# Reading a nanobody interface with a carrier domain

The starting design is a nanobody modelled with its CDR2 and CDR3 loops against helices and neighboring loops of a carrier domain-containing protein from Pseudomonadota.

Target sequence: MNENTVGTHTIDEIILIISEVLQLSDRVRQRMTAETQLLGAVPEFDSMAVVSVITALEEHYGFVIDDDEVEASTFETVGSLVDFVNGKLL

Starting nanobody: QVQLVESGGGLVQAGGSLRLSCAVSGRTSGIYRLGWFRQAPGKEREFVATISLKTGFPLYADSVKGRFTISRDTAKNMVFLQMNSLKIEDTALYYCAVSESSRFRFGLLPGGYDYWGQGTQVTVSS

Predicted complex (target, then binder):
């Protein structure tokens, strides 16, 4: 029961974090899915965006992200970022 | 102790290319990241590019994105900065630096780096 509550909302939380960091409109945010491509596909998702998203994730979830945990594949899609966060939460 | 030696700087015409090298020696087992920074006269040191020595994941300052490429040769403990389409504004003393911090988010900040090289001069002329 309780794990479903956490897992059910993680993608929505991450979409909001990305939207805030990139200053995306509500229309763009509402179209985002797990398949939405990020790094390399969206020009706004640059190196500063990567660091800002990591910082926001640390603050929101209360964990620390180490240098060796982050790869380019981590930011490939919204879904890959969700998978990364879920892995940290276990 | 960690030692860093930069090389490859020089004088180049605008639109040209240079390749900088950073050789890392000494006690390297605790080093997580290598970054390139630059400082022009009268300006503060600024971030250029950084690479994780564990994953190879690079990050770039907006001002150099698409023109500069950071890469590593882990077998030789070397990191390179390929600089293409050089502009007069790229003129600066270029430093490599390495970080013993494992924390990802400090990789763009000079304060996140523990050892620094002496620098190599890059001068871009019109």
């Amino acid at each position: 029961m309780n794990e479903n509550t956490v897992g059910t909302h993680t993608i929505d939380e991450i979409i909001l974090i990305i939207s805030e960091v990139l200053q995306l409109s509500d229309r763009v945010r509402q179209r985002m899915t797990a398949e939405t491509q990020l790094l390399g596909a969206v020009p706004e998702f640059d190196s500063m965006a990567v660091v800002s998203v990591i910082t926001a994730l640390e603050e929101h979830y209360g964990f620390v992200i180490d240098d060796d945990e982050v790869e380019a594949s981590t930011f490939e899609t919204v879904g890959s970022l969700v998978d990364f966060v879920n892995g940290k939460l276990l | 102790q960690v030692q860093l030696v930069e090389s490859g700087g020089g004088l180049v015409q605008a639109g040209g290319s240079l390749r900088l090298s950073c050789a890392v020696s000494g006690r390297t087992s605790g080093i997580y990241r290598l970054g390139w920074f630059r400082q022009a006269p009268g300006k503060e040191r600024e971030f250029v590019a950084t690479i994780s020595l564990k994953t190879g994941f690079p990050l770039y300052a907006d001002s150099v994105k698409g023109r500069f490429t950071i890469s590593r040769d882990t077998a030789k403990n070397m990191v390179f900065l390929q600089m293409n389409s050089l502009k007069i504004e790229d003129t600066a003393l270029y430093y490599c630096a390495v970080s013993e911090s494992s924390r990802f988010r400090f990789g763009l900040l000079p304060g996140g780096y523990d050892y620094w090289g002496q620098g190599t001069q890059v001068t871009v002329s019109s």

Every structure and binding outcome here comes from computation, with no experiment behind it. Numbering runs sequentially along each chain and follows no antibody scheme.

The target presents a hydrophobic patch bordered by acidic residues. The binder's F57, L59, F104 and L108 lie against the patch, which includes target L39, M48, V50, V51, I54, V70 and F75. At the border, binder R33 forms a salt bridge with target D67, while binder R103 and R105 pair with target E58.

Each variant carries one or two substitutions in the binder and is compared with the current lead, initially the starting design.

## The CDR3 flank and the hydrophobic patch

The effect of G111E on predicted target engagement is negligible, and the starting design remains the lead. Neither glycine nor glutamate makes a steady contact from this CDR3 position. The added negative charge is probably too far from the acidic target to matter.

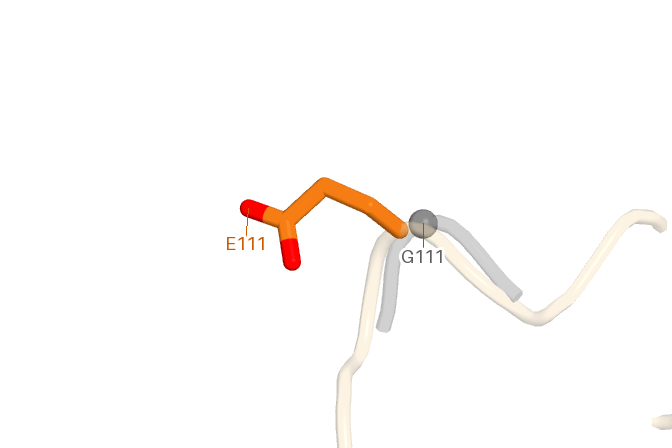
G111E, with no target residue near enough to draw; close-ups show old side chains in gray, new ones in orange and target residues in blue. Throughout, dashed lines are the polar contacts of just the one model drawn; the description keeps to bonds found in a majority of the models.

For binding to the target, F57S+L59Y is predicted to be very harmful. In the lead's CDR2, F57 spreads over target L39, V70, E71, A72 and F75, while L59 rests on target S47 and V50. The variant has no reliable pose. Serine gives up a broad nonpolar surface and tyrosine may crowd its site, but the two effects cannot be separated.

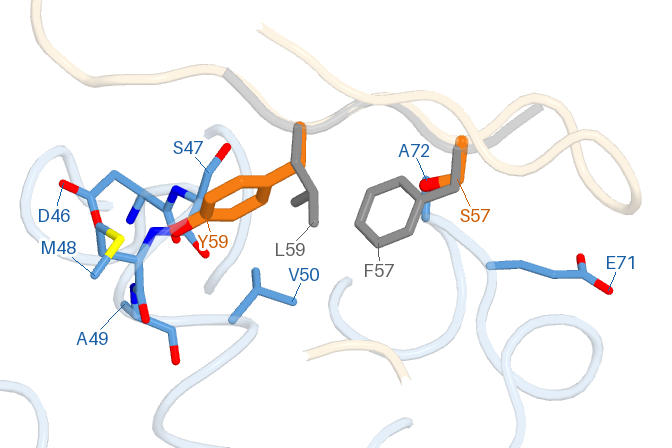
F57S+L59Y laid onto the earlier design's pose, near target S47, V50, E71 and A72.

Given R33G+F104L, the variant is expected to fall far short of the current lead. R33 in CDR1 normally pairs with target D67. F104 in CDR3 lies against target V50, I54, D67 and V70, and its backbone hydrogen-bonds to that of target I65. The variant cannot be placed with confidence, which could reflect the missing charge, the smaller hydrophobic side chain or both.

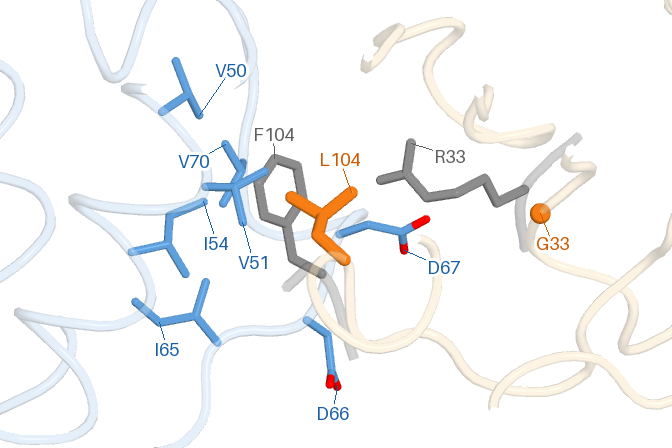
R33G+F104L among target V50, I54, I65, D67 and V70.

## The acidic border

With T55N+R103E, predicted engagement drops sharply. Binder T55 in CDR2 sits against target D68 and E71 and hydrogen-bonds to the backbone of target V70. R103 in CDR3 pairs with target E58 and touches target V64. No dependable pose emerges for the variant. Repulsion between the new glutamate and E58 is a plausible cause, though asparagine may contribute.

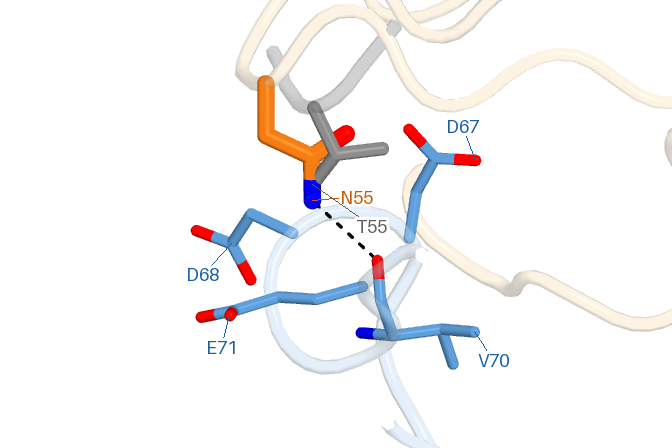
The T55N substitution beside target D67, D68, V70 and E71.

For modelled binding, T55I is inconsequential, so the lead stays. Isoleucine keeps the packing against target D68 and E71 but has no hydroxyl to offer the V70 backbone. Binder S52 also loses its hydrogen bond to target D67, while binder R105 gains a salt bridge to target E59. The threonine's hydrogen bond appears dispensable, at least with another beta-branched side chain in its place.

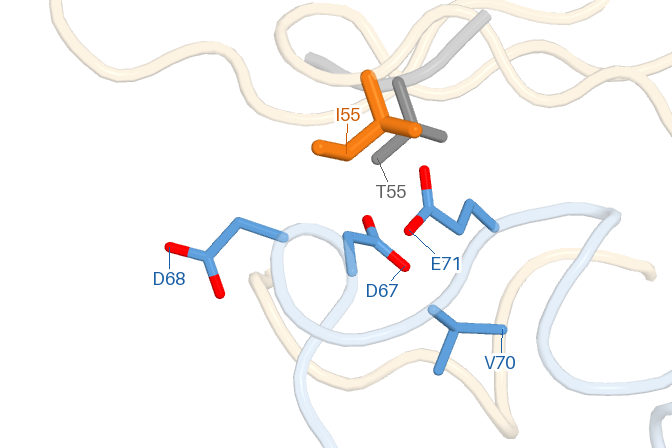
T55I beside target D67, D68, V70 and E71.

Given L34M+S102R, the variant is expected to surpass the current lead, and both substitutions are carried forward. Position 34 in CDR1 makes no steady target contact with either residue. In CDR3, serine's hydrogen bond to target D66 becomes packing and a salt bridge from arginine, while the backbone bond to target D67 persists. A positive charge suits this acidic stretch, but the paired change cannot establish which substitution helps.

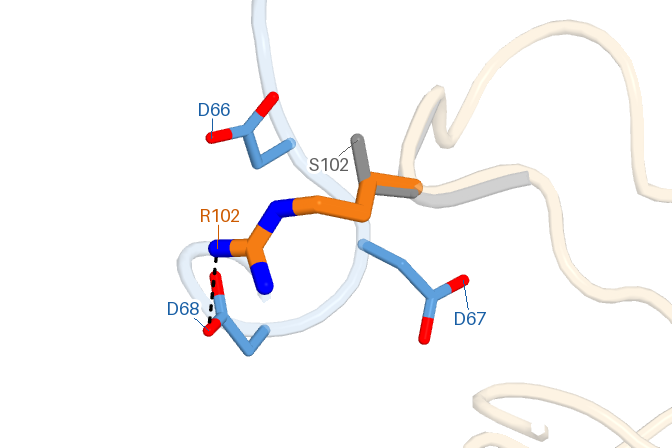
The S102R substitution beside target D66, D67 and D68.

## Where CDR2 and CDR3 meet the patch

R102Q+F104H greatly reduces predicted engagement relative to the new lead, and leaves the pose uncertain. Glutamine cannot form arginine's salt bridge to target D66. Histidine puts a smaller, more polar ring where F104 lies among target V50, I54, I65 and V70. Burying polar atoms without partners is generally costly, although its share of this result is unknown.

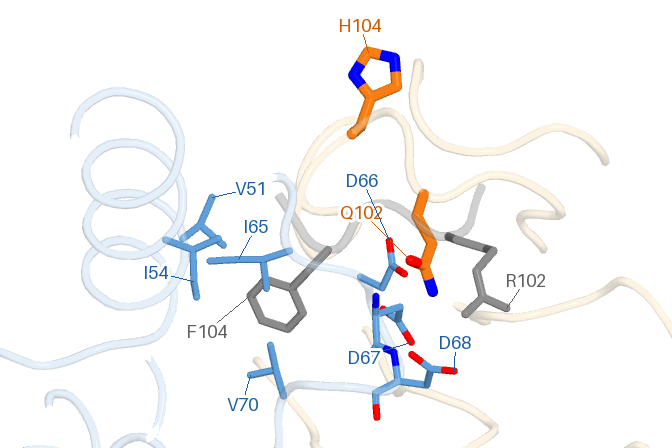
R102Q+F104H laid onto the earlier design's pose, near target I54, I65, D66, D67 and V70.

For binding, Y32N+L59P is predicted to be severely harmful. Position 32 in CDR1 only grazes target D67, before and after. Proline at 59 gives up leucine's contact with target V50 and scarcely reaches target S47. Binder F57 also loses target V50 and F75, and binder L108 loses target M48. These wider losses suggest that proline, short and restrictive to the backbone, disturbs how the binder sits, though Y32N is not tested alone.

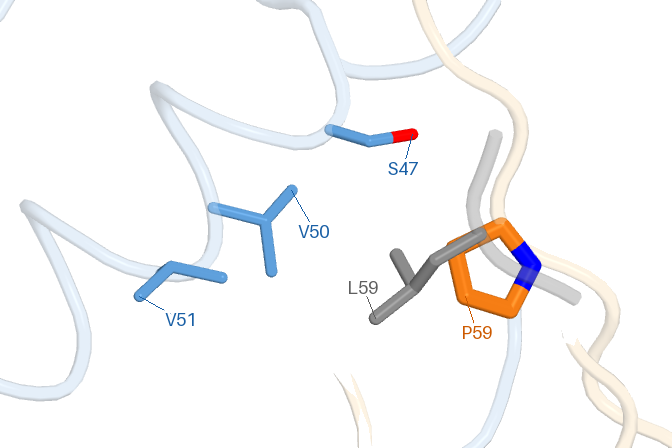
The L59P substitution near target S47, V50 and V51.

Given F57L+F104K, the variant is expected to bind far less well than the current lead, and its placement is unreliable. Both phenylalanines normally touch target V50 and V70 as part of their broad contacts. Leucine offers less surface, and lysine brings a charge into a largely nonpolar site. Acidic residues nearby do not necessarily make a position suitable for a positive charge.

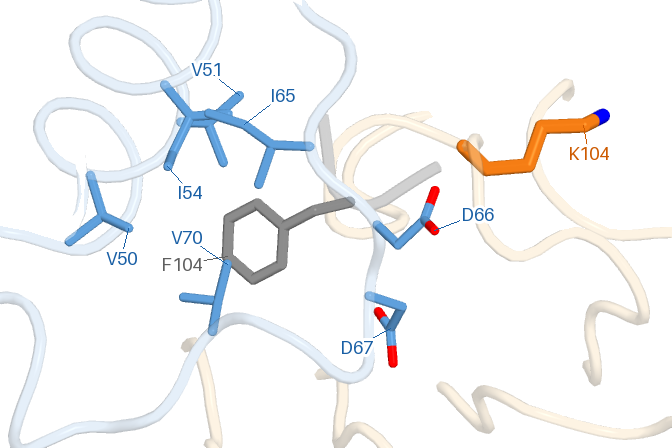
The F104K substitution laid onto the earlier design's pose, among target V50, I54, I65 and V70.

## Along CDR3

With R102S, predicted engagement is comparable to that of the current lead, which keeps its arginine. Serine trades the salt bridge to target D66 for a hydrogen bond and preserves the backbone bond to target D67. Since this variant retains M34, the earlier gain cannot simply be credited to the salt bridge. L34M may contribute indirectly, but the contacts do not show how.

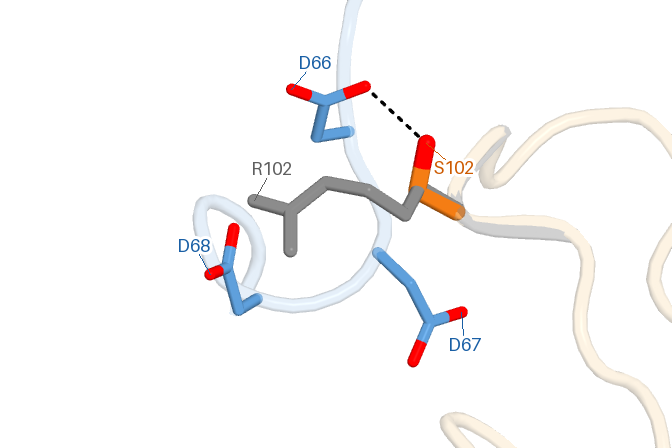
R102S beside target D66, D67 and D68.

For modelled binding, G107A is beneficial, and this variant becomes the current lead. Neither residue makes a steady target contact, so direct interactions do not explain the gain. Alanine allows fewer backbone conformations than glycine and might steady CDR3 between the contacting residues R105 and L108.

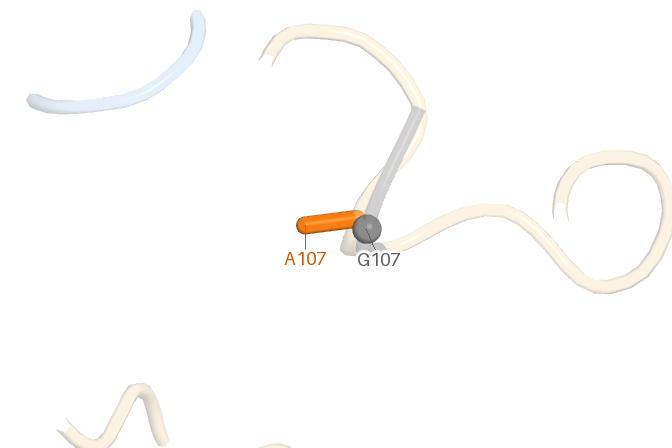
G107A, with no target residue close enough to be drawn.

Given S52G+F104Y, the variant is expected to trail the current lead by a wide margin. Glycine removes the hydrogen bond from S52 in CDR2 to target D67. Tyrosine makes its own hydrogen bonds to D67, but loses phenylalanine's packing on target V50 and the backbone bond to target I65. Binder R105 also parts from target E58, while binder D62 comes against the like-charged target D46. The added hydroxyl may shift the loop, although S52G could share responsibility.

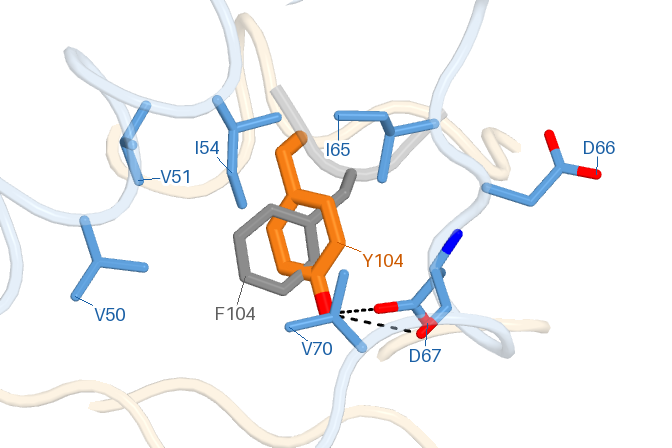
The F104Y substitution among target V50, I54, I65, D67 and V70.

## The helical face

The effect of L59I+F104L on predicted engagement is a plain reduction. Isoleucine keeps target S47 but exchanges target V50 for M48 and V51. Leucine at 104 retains only target V70, and binder F57 loses target F75. New salt bridges, from binder K65 to target D46 and binder R102 to target D68, apparently do not compensate for the altered packing.

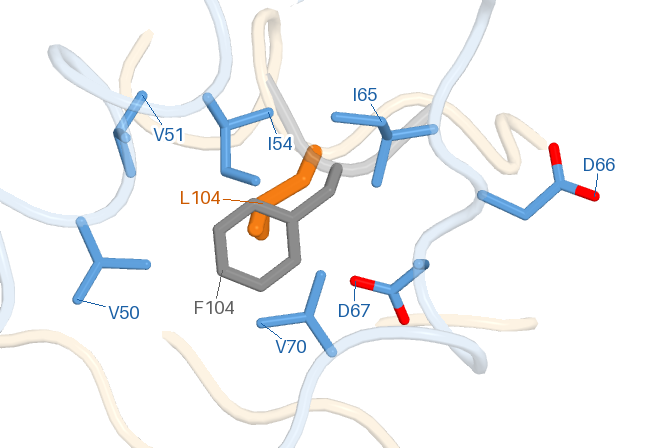
The F104L substitution among target V50, I54, I65 and V70.

For binding, L59V is predicted to be harmful. Like isoleucine, valine touches target S47, M48 and V51 and misses V50. Binder K65 again pairs with target D46 and binder F104 gains target V51, but binder F57 loses target F75 and binder R105 loses target T55. This single substitution isolates position 59. Leucine's shape seems to matter, perhaps because branching next to the backbone changes how the binder settles on the helix.

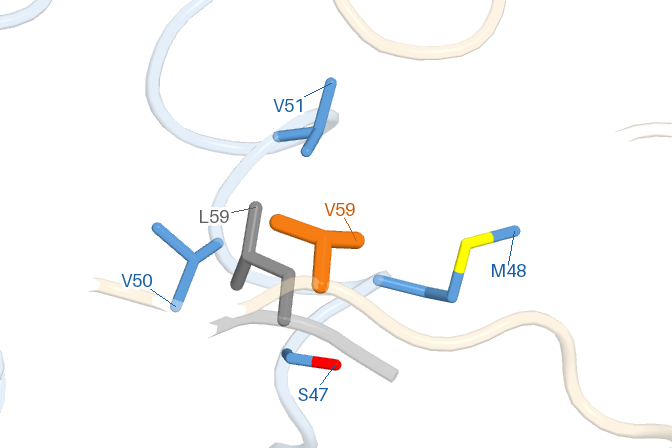
L59V against target S47, M48, V50 and V51.

Given R103D+L108V, the variant is expected to fall far below the current lead. Valine preserves leucine's contacts with target M48 and V51, whereas aspartate replaces the salt bridge to target E58 with opposing negative charges. Binder F104 loses its backbone bond to target I65, binder R105 loses target E59, and binder F57 loses target F75, although binder K54 gains a salt bridge to target D68. Charge reversal is the likelier cause, consistent with the R103E variant, but neither is isolated.

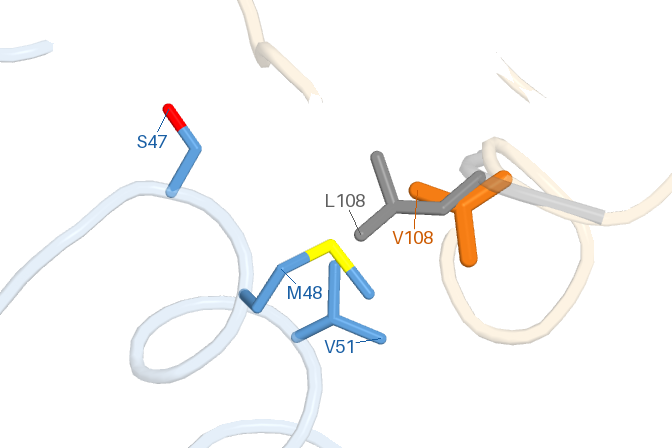
The L108V substitution against target S47, M48 and V51.

## Around the target's D67

With L53W+R102S, predicted engagement stays about level, and the lead is unchanged. L53 in CDR2 has no steady contact, and even tryptophan only brushes target D67. Serine at 102 again hydrogen-bonds to target D66 and keeps the backbone bond to D67. Both positions appear tolerant of these changes.

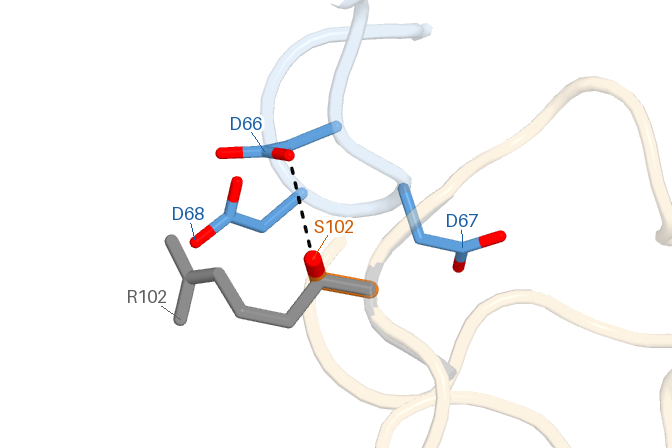
The R102S substitution next to target D66, D67 and D68.

For modelled binding, Y32R+S52T is harmful. Arginine replaces a glancing contact with target D67 by a salt bridge to target D68, while threonine packs on D67 without serine's hydrogen bond. In CDR3, F104 loses its backbone bond to target I65, and R105 loses target T55 and E58. The new charge pair seems insufficient to offset losses across the interface.

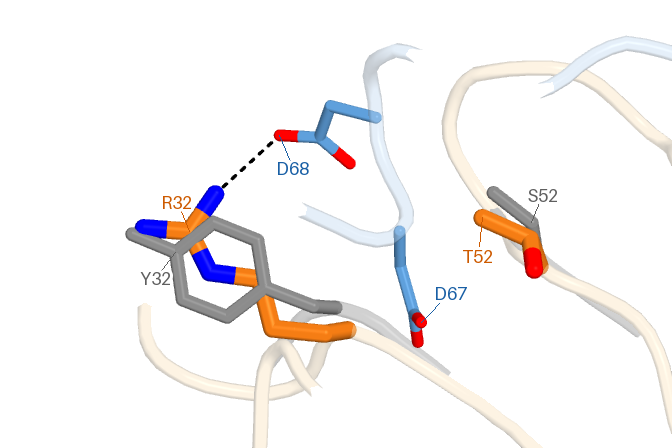
Y32R+S52T near target D67 and D68.

## What the target asks of a binder

The best design overall carries L34M+S102R+G107A. It is predicted to bind far better than the starting design, with moderate confidence in the modelled interface.

Final nanobody: QVQLVESGGGLVQAGGSLRLSCAVSGRTSGIYRMGWFRQAPGKEREFVATISLKTGFPLYADSVKGRFTISRDTAKNMVFLQMNSLKIEDTALYYCAVSESRRFRFALLPGGYDYWGQGTQVTVSS

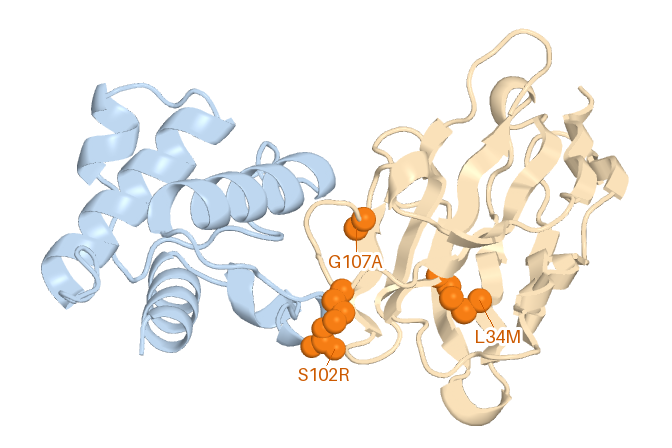
The whole final complex, with the target pale blue, the binder pale orange and side chains that differ from the start as orange spheres.

The predictions favor well-fitted nonpolar side chains on the hydrophobic patch. In the binder, that means phenylalanine at 57 and 104 and leucine at 59, with L108 covering target M48 and V51. The evidence is most direct for L59. Every variant replacing either phenylalanine fares worse, but each also carries a second substitution.

Around the patch, the favored designs meet the target's acids with positive charges and hydrogen-bond donors. Binder R103 and R105 face target E58, R105 also reaches target E59, and binder R33 and S52 engage target D67. Backbone bonds from binder positions 102 and 104 hold CDR3 against target D67 and I65. Position 102 accepts arginine or serine, and position 55 accepts threonine or isoleucine. Away from direct contact, alanine is preferred to glycine at 107, and methionine at 34 may help.

The predictions argue against an acidic residue at binder position 103, proline or beta-branched residues at 59, and smaller or more polar replacements for the phenylalanines. They also caution against gaining a peripheral salt bridge at the expense of central packing or backbone hydrogen bonds.